Q: What is the target?

A: It is a DUF4304 domain-containing protein from Bacteroidota, possibly just one domain of it. The site spans strands, loops and helices, with exposed aromatic side chains among polar and charged ones.

Q: The target sequence is: MAKSYGFKSAFGGCYKESSECIFVLQLQKSNFGDYYELNIKTYIQGTFGKKYAPDKDTIKKYMGNVFDRQPKEYCSLFNFDTTMSDEDRMQTLKKFFDDFVIPYEEKALSVSGVRELADEGRIFLISTVKDELDRLYPVG

The starting design, a 78-residue minibinder, is: MEVYLSEKQLKKAIEKLDIKSVFVKDEMIILELKNGVVVYIFYDGKAYMVQGEDPEDNEDELDEVYDILFEVIEEVKN

This is the structural model for those sequences.
Amino acid sequence: MAKSYGFKSAFGGCYKESSECIFVLQLQKSNFGDYYELNIKTYIQGTFGKKYAPDKDTIKKYMGNVFDRQPKEYCSLFNFDTTMSDEDRMQTLKKFFDDFVIPYEEKALSVSGVRELADEGRIFLISTVKDELDRLYPVG
Amino acid sequence: MEVYLSEKQLKKAIEKLDIKSVFVKDEMIILELKNGVVVYIFYDGKAYMVQGEDPEDNEDELDEVYDILFEVIEEVKN
């Protein structure tokens, strides 16, 4: 399904790239049941002197320059202990992508969009990342 | 590296960590430490999964954080 929205698959996750960012979606299985958490990671090119690539560590190991998880209202989508039918799950996945993922990644694929998400309180931009953005992508 | 802590262990670890800022969203807590390490904390129903990362790949600072976590695990047994 992520492929129909323009994501590429690699190393058990998927990603999109722009000139400034890599946006990653990665499923992480719980140790306590048959459910998953969706890790949402954004890498910003040049931060900490790095050129990020969609390799195994970038998708699976590292947490990104910005880290997030699916909104609480979508947690059941990734929980296979529920009674949700395959049809309902697929319909909910489509809605999740249309309503949340696509608008989110459209902002997260640029530095200006990342700053906007942080200004809206939707993501946490740690001080070291903010300092790197101010150095590499100065405002005004 | 993922480290699992009980609530008592997490509280003790937080007392020992030199925290610069805190972000809380749903079941996720992000701690930015004064030494530059970022600590991610997730509650998954029974335990707190804790993972540290240094965005500058500074092994000494990251090792210091994990040393604290393992010390707490040995000192607080639940």

Where do the results come from?

A: Both the structures and the changes in binding are computed, not measured. Each mutant is built on, and compared with, the best design so far, called the baseline.

Q: How does replacing the binder's K with E at position 12 and Y with K at position 43 change binding?

A: Predicted binding stays about the same, and the baseline stands. Neither position, in the first helix and fourth strand respectively, steadily touches the target before or after, which probably explains the tolerance.

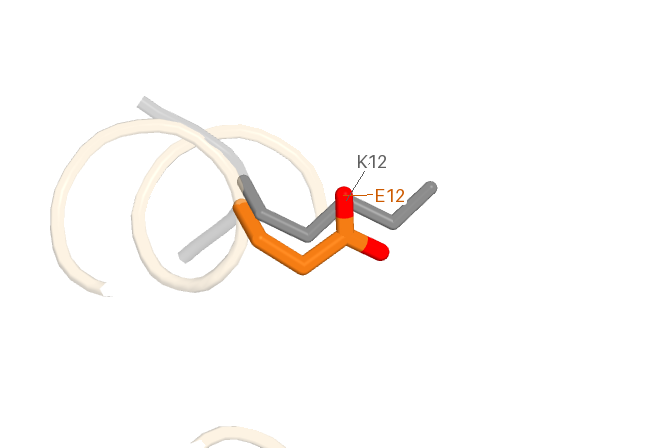
K to E at position 12, with no target residue near enough to draw; close-ups show old side chains gray, new ones orange and target residues blue. Dashes in these pictures mark polar contacts in a single prediction; some don't hold up in repeat predictions, and the text doesn't count them.

Q: Weaker or stronger: the binder with I to V at position 30 and Q to F at position 51?

A: Weaker, by prediction. The smaller V30 still meets target F124, but F51 loses the glutamine's light touch on target K61 and M63. The pose shifts, and binder Y40 and F42 leave M63. Either strand replacement could be responsible.

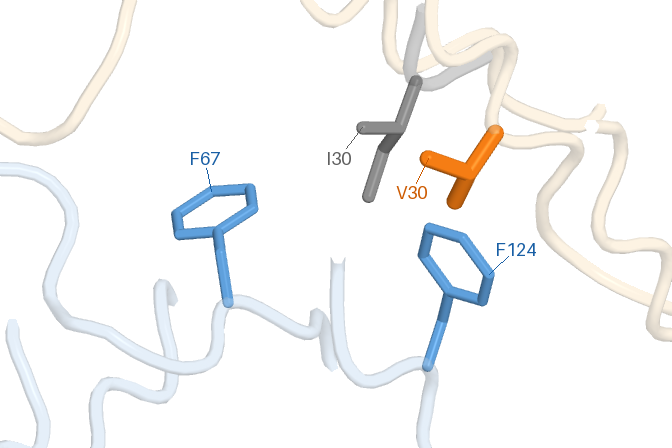
I to V at position 30, with target F67 and F124.

Q: How would E to F at position 27, M to V at 28, F to D at 42 and E to M at 53 change engagement?

A: Modelled engagement weakens, and no reliable pose emerges, so the new contacts are unknown. In the baseline, binder M28 and F42 cover target F67, E53 hydrogen-bonds to target M63's backbone, and E27 grazes target K72. Putting a charge against a greasy patch may hurt, but the replacements cannot be separated.

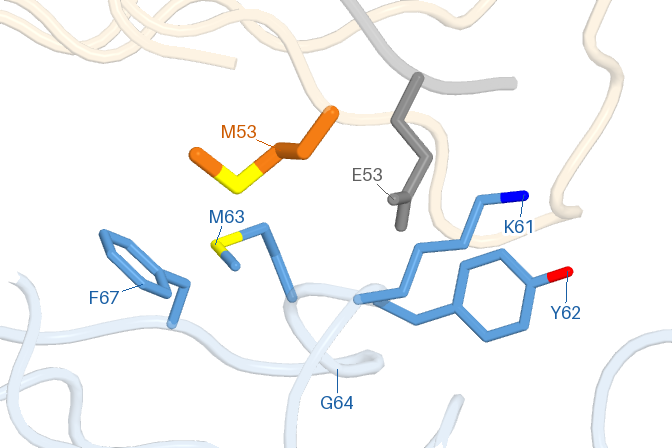
E to M at position 53, with target Y62, M63 and F67.

Q: Is the mutant with F to M at position 42 and A to M at position 47 worse at binding than the baseline?

A: No, the predictions are comparable, so the baseline stays. M42 keeps target F67 and R69 but loses M63, while M47 rests against target F32, which alanine only brushes. Gain and loss may cancel.

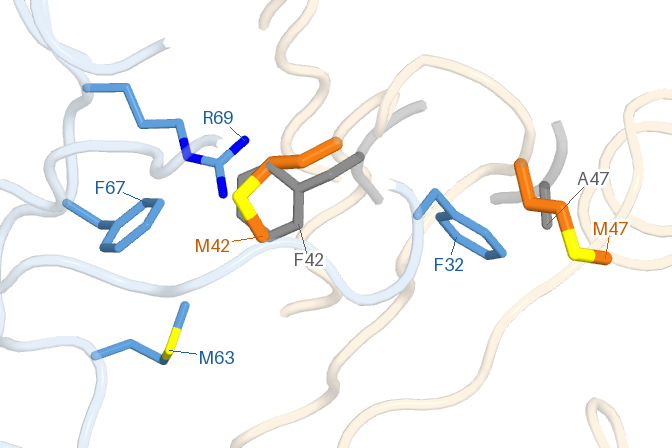
F to M at position 42 and A to M at 47, with target F32, M63, F67 and R69.

Q: What happens to affinity with E to N at position 2 and E to Q at position 56?

A: Predicted affinity holds steady, and neither loop replacement is kept. N2 loses the hydrogen bond to target Q28, while Q56 lies against target F48 as the glutamate does. That bond and those negative charges seem dispensable.

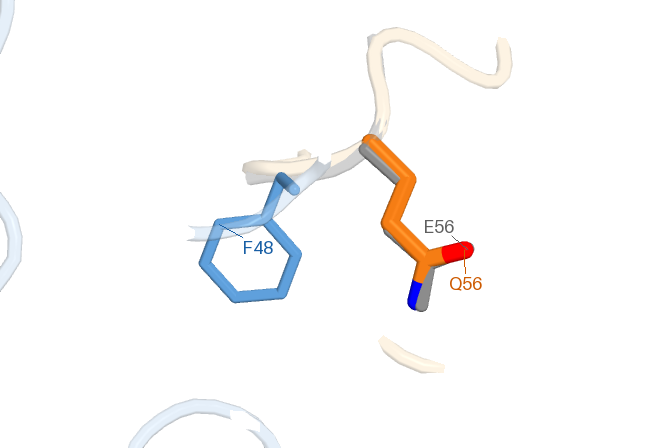
E to Q at position 56, with target F48.

Q: What do E to I at position 32, D to T at 44, E to R at 56 and D to Q at 57 do to binding?

A: They erode predicted binding. Isoleucine cannot make the glutamate's hydrogen bonds to target S127, and binder K20 loses its bond there too. T44 drops a backbone bond to target Y35, and Q57 gives up the salt bridge to target K50, while R56 stays on target F48. The added nonpolar contacts apparently cannot repay these polar losses.

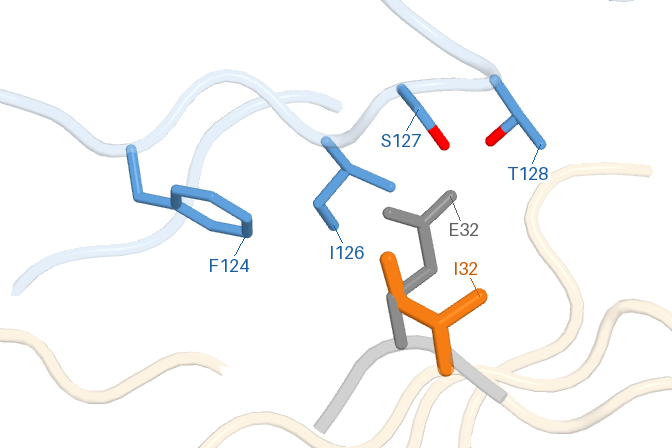
E to I at position 32, with target F124, I126 and S127.

Q: With P to Q at position 55 and E to R at position 56, is the binder weaker or stronger?

A: Stronger in the model, and this becomes the baseline. Both loop positions still touch target F48. Q55 also reaches target V129 and hydrogen-bonds to target N65 and the backbone of G64, which proline's side chain cannot do. Those bonds plausibly help, though R56 may contribute.

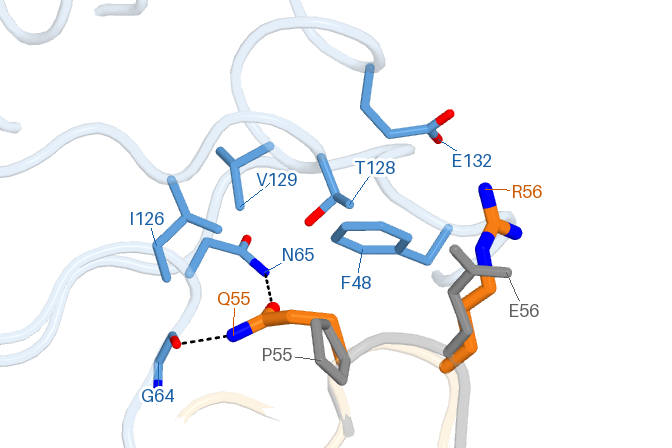
P to Q at position 55 and E to R at 56, with target F48, G64, N65, V129 and E132.

Q: How would E to A at position 61 and K to P at position 77 affect engagement?

A: They strengthen predicted engagement, and both carry forward. Binder position 61, in the second helix, and 77, near the chain's end, have no steady target contact before or after. The contacts do not explain the gain.

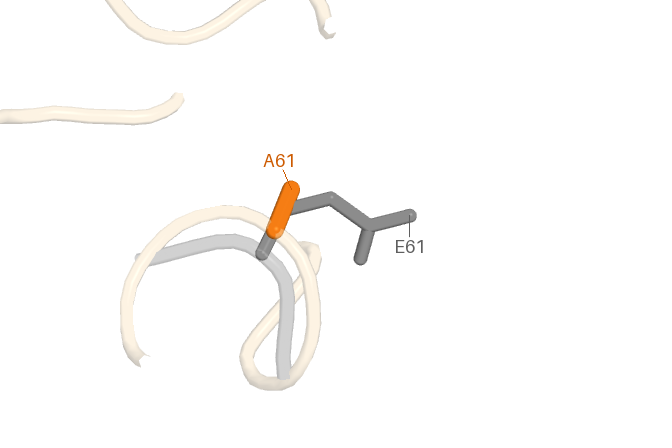
E to A at position 61, with no target residue near enough to draw.

Q: Is the mutant with S to A at position 21, G to K at 45, Q to K at 51 and L to V at 62 worse than the baseline?

A: No, it is predicted to bind better and becomes the baseline. On the binder's strands, A21 settles against target F124, which serine only grazes, and K51 keeps target M63 while hydrogen-bonding to target K61's backbone. K45 just brushes target F32 and Y35, and V62 remains out of contact. The strand replacements offer likely explanations, but neither is tested alone.

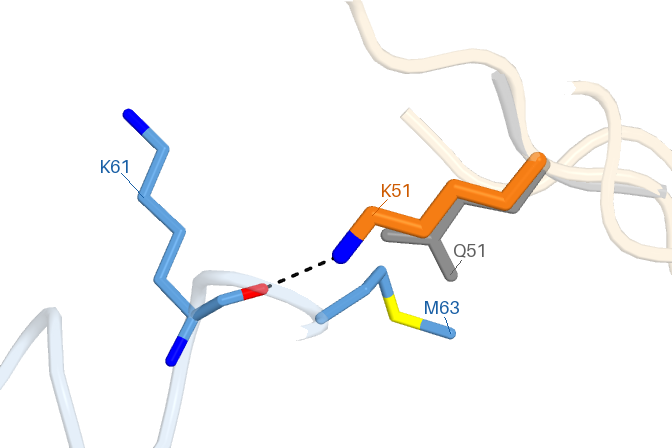
Q to K at position 51, with target K61 and M63.

Q: What happens to affinity with Y to T at position 40 and Q to D at position 55?

A: Predicted affinity falls sharply. T40 still touches target M63 and F67, but offers much less surface than tyrosine. The shorter, charged D55 keeps target F48 but loses V129 and the bonds to G64 and N65. Both may have too little reach.

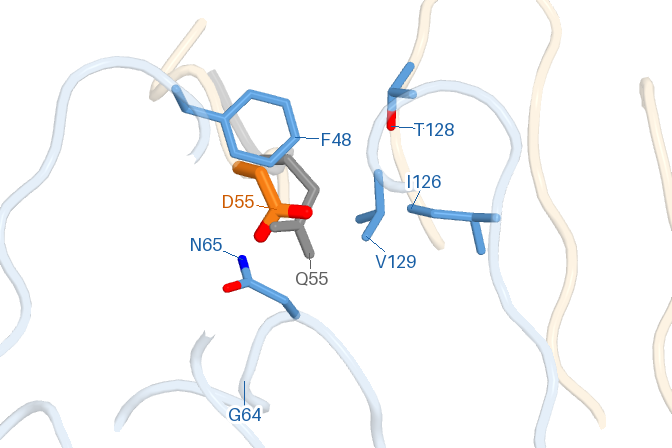
Q to D at position 55, with target F48, G64, N65 and V129.

Q: How do F to T at position 23 and K to Y at position 46 change binding?

A: They greatly erode modelled binding. T23, on the second strand, keeps target F124 but loses I123. Y46 stays on target F32 and adds a hydrogen bond to Y35, yet the pose shifts and binder A21 leaves F124. Losing the ring at position 23 may loosen this patch.

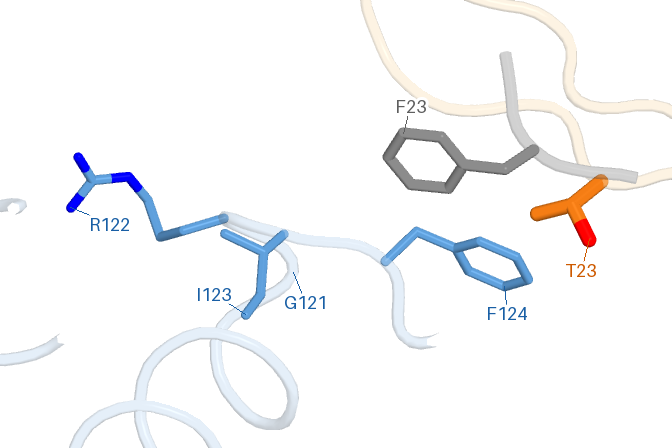
F to T at position 23, with target I123 and F124.

Q: Weaker or stronger: Y to S at position 4 with K to Q at position 51?

A: Much weaker, the model predicts. S4, on the first strand, still touches target F32 but loses the hydrogen bond to N31. Restoring Q51 removes the bond to target K61 and leaves only a faint touch on M63. The pose shifts, suggesting that one or both longer side chains help seat the binder.

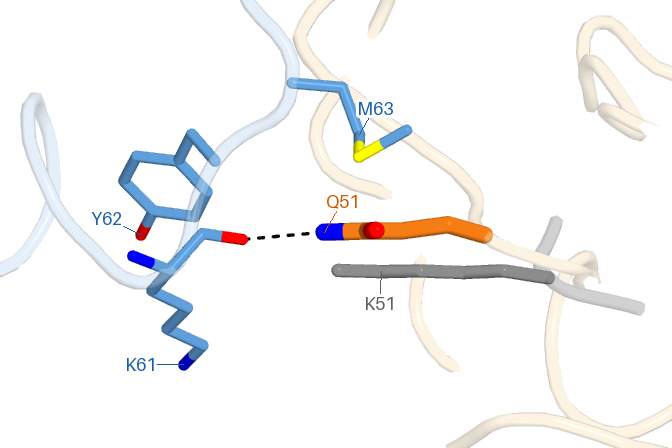
K to Q at position 51, with target K61, Y62 and M63.

Q: How would F to V at position 23 and E to Y at position 32 alter engagement?

A: Computed engagement weakens greatly. V23 loses target I123, so being hydrophobic may not suffice there. Y32 keeps target F124, I126 and a bond to S127's backbone, but loses the bond to that serine's side chain.

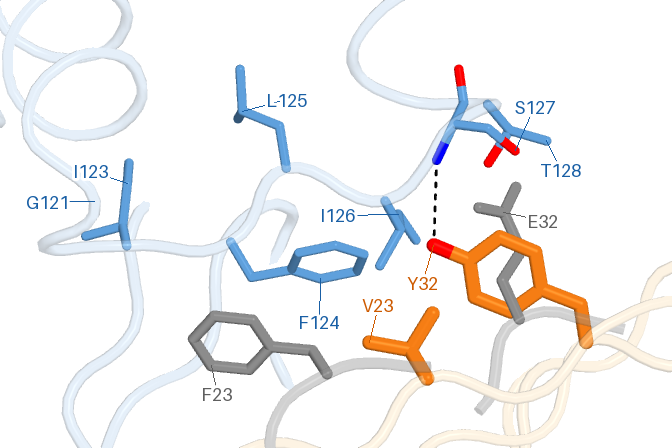
F to V at position 23 and E to Y at 32, with target I123, F124, I126 and S127.

Q: Is the mutant with M to N at position 28 and F to L at position 42 worse than the baseline?

A: Yes, it is predicted to be worse. Polar N28 leaves target F67, and L42 holds F67 and R69 but loses M63. Methionine at 42 also loses M63, in a mutant that holds level, so suspicion leans toward N28, without proof.

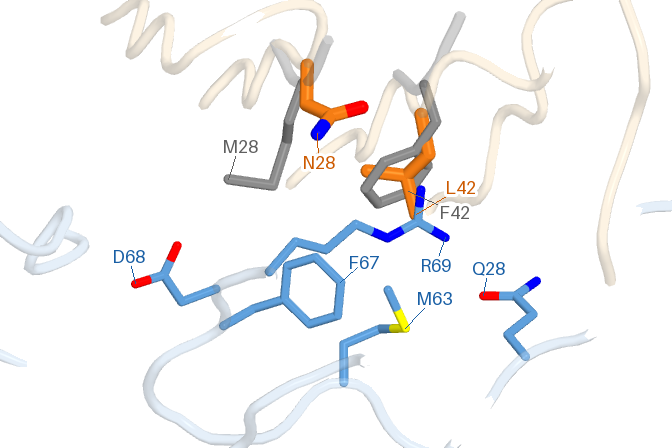
M to N at position 28 and F to L at 42, with target M63, F67 and R69.

Q: What happens to affinity with F to R at position 23 and E to I at position 53?

A: Expected affinity drops steeply. R23, like threonine and valine, keeps target F124 but misses I123. I53 loses all steady contact, including target Y62 and the hydrogen bond to M63's backbone. Either loss could matter.

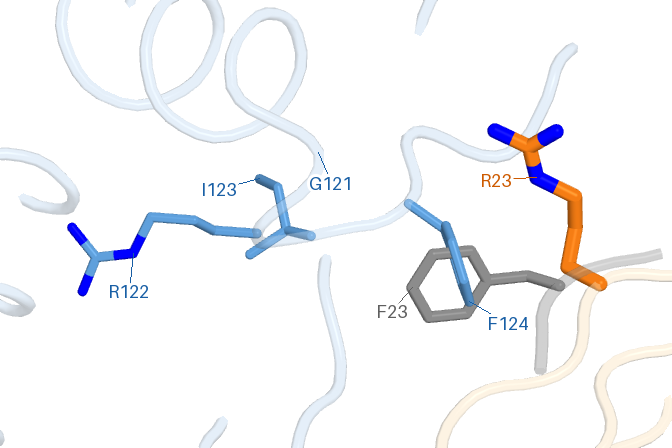
F to R at position 23, with target I123 and F124.

Q: How do D to E at position 26 and I to V at position 30 change binding?

A: They reduce predicted binding. E26, in a loop, preserves the bond to target K72's backbone and adds packing there. V30 loses target F124, as do binder A21 and E32. Both mutants containing V30 fare worse, hinting that isoleucine's extra carbon helps.

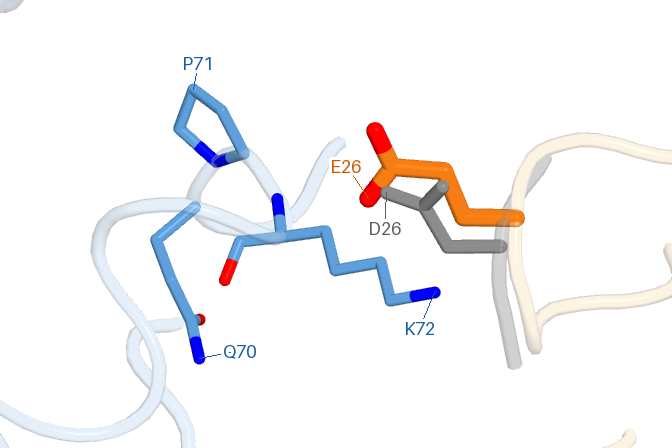
D to E at position 26, with target Q70, P71 and K72.

Q: Which design is best overall?

A: The one carrying A21, K45, K51, Q55, R56, A61, V62 and P77. It is predicted to bind far better than the start, with a confidently modelled interface in which R56 also forms a salt bridge to target E132.

Its sequence is: MEVYLSEKQLKKAIEKLDIKAVFVKDEMIILELKNGVVVYIFYDKKAYMVKGEDQRDNEDAVDEVYDILFEVIEEVPN

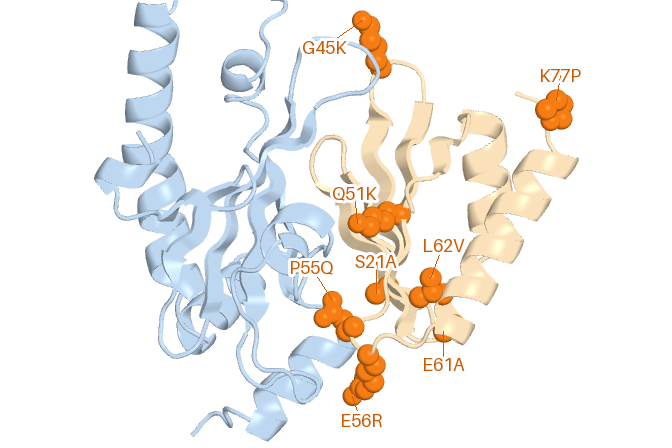
The final complex, with the target pale blue, the binder pale orange and side chains that differ from the start as orange spheres.

Q: What does this target want from a binder?

A: The predictions favor hydrophobic cover from the binder's strands: aromatic F23, with I30 and small A21, around target F124, and M28, Y40 and F42 over target F67. Binder Y4 adds a ring against target F32 and a hydrogen bond to N31.

Around these, they favor polar side chains with enough reach: binder E32 to target S127, K51 and E53 to the backbone of target K61 and M63, Q55 to target G64 and N65, and D57 to target K50.

They disfavor losing the ring at binder position 23, shortening 4, 30, 40 or 55, placing a small polar residue at 28, and making 32 or 53 nonpolar. Since every replacement comes with others, these preferences remain inferences.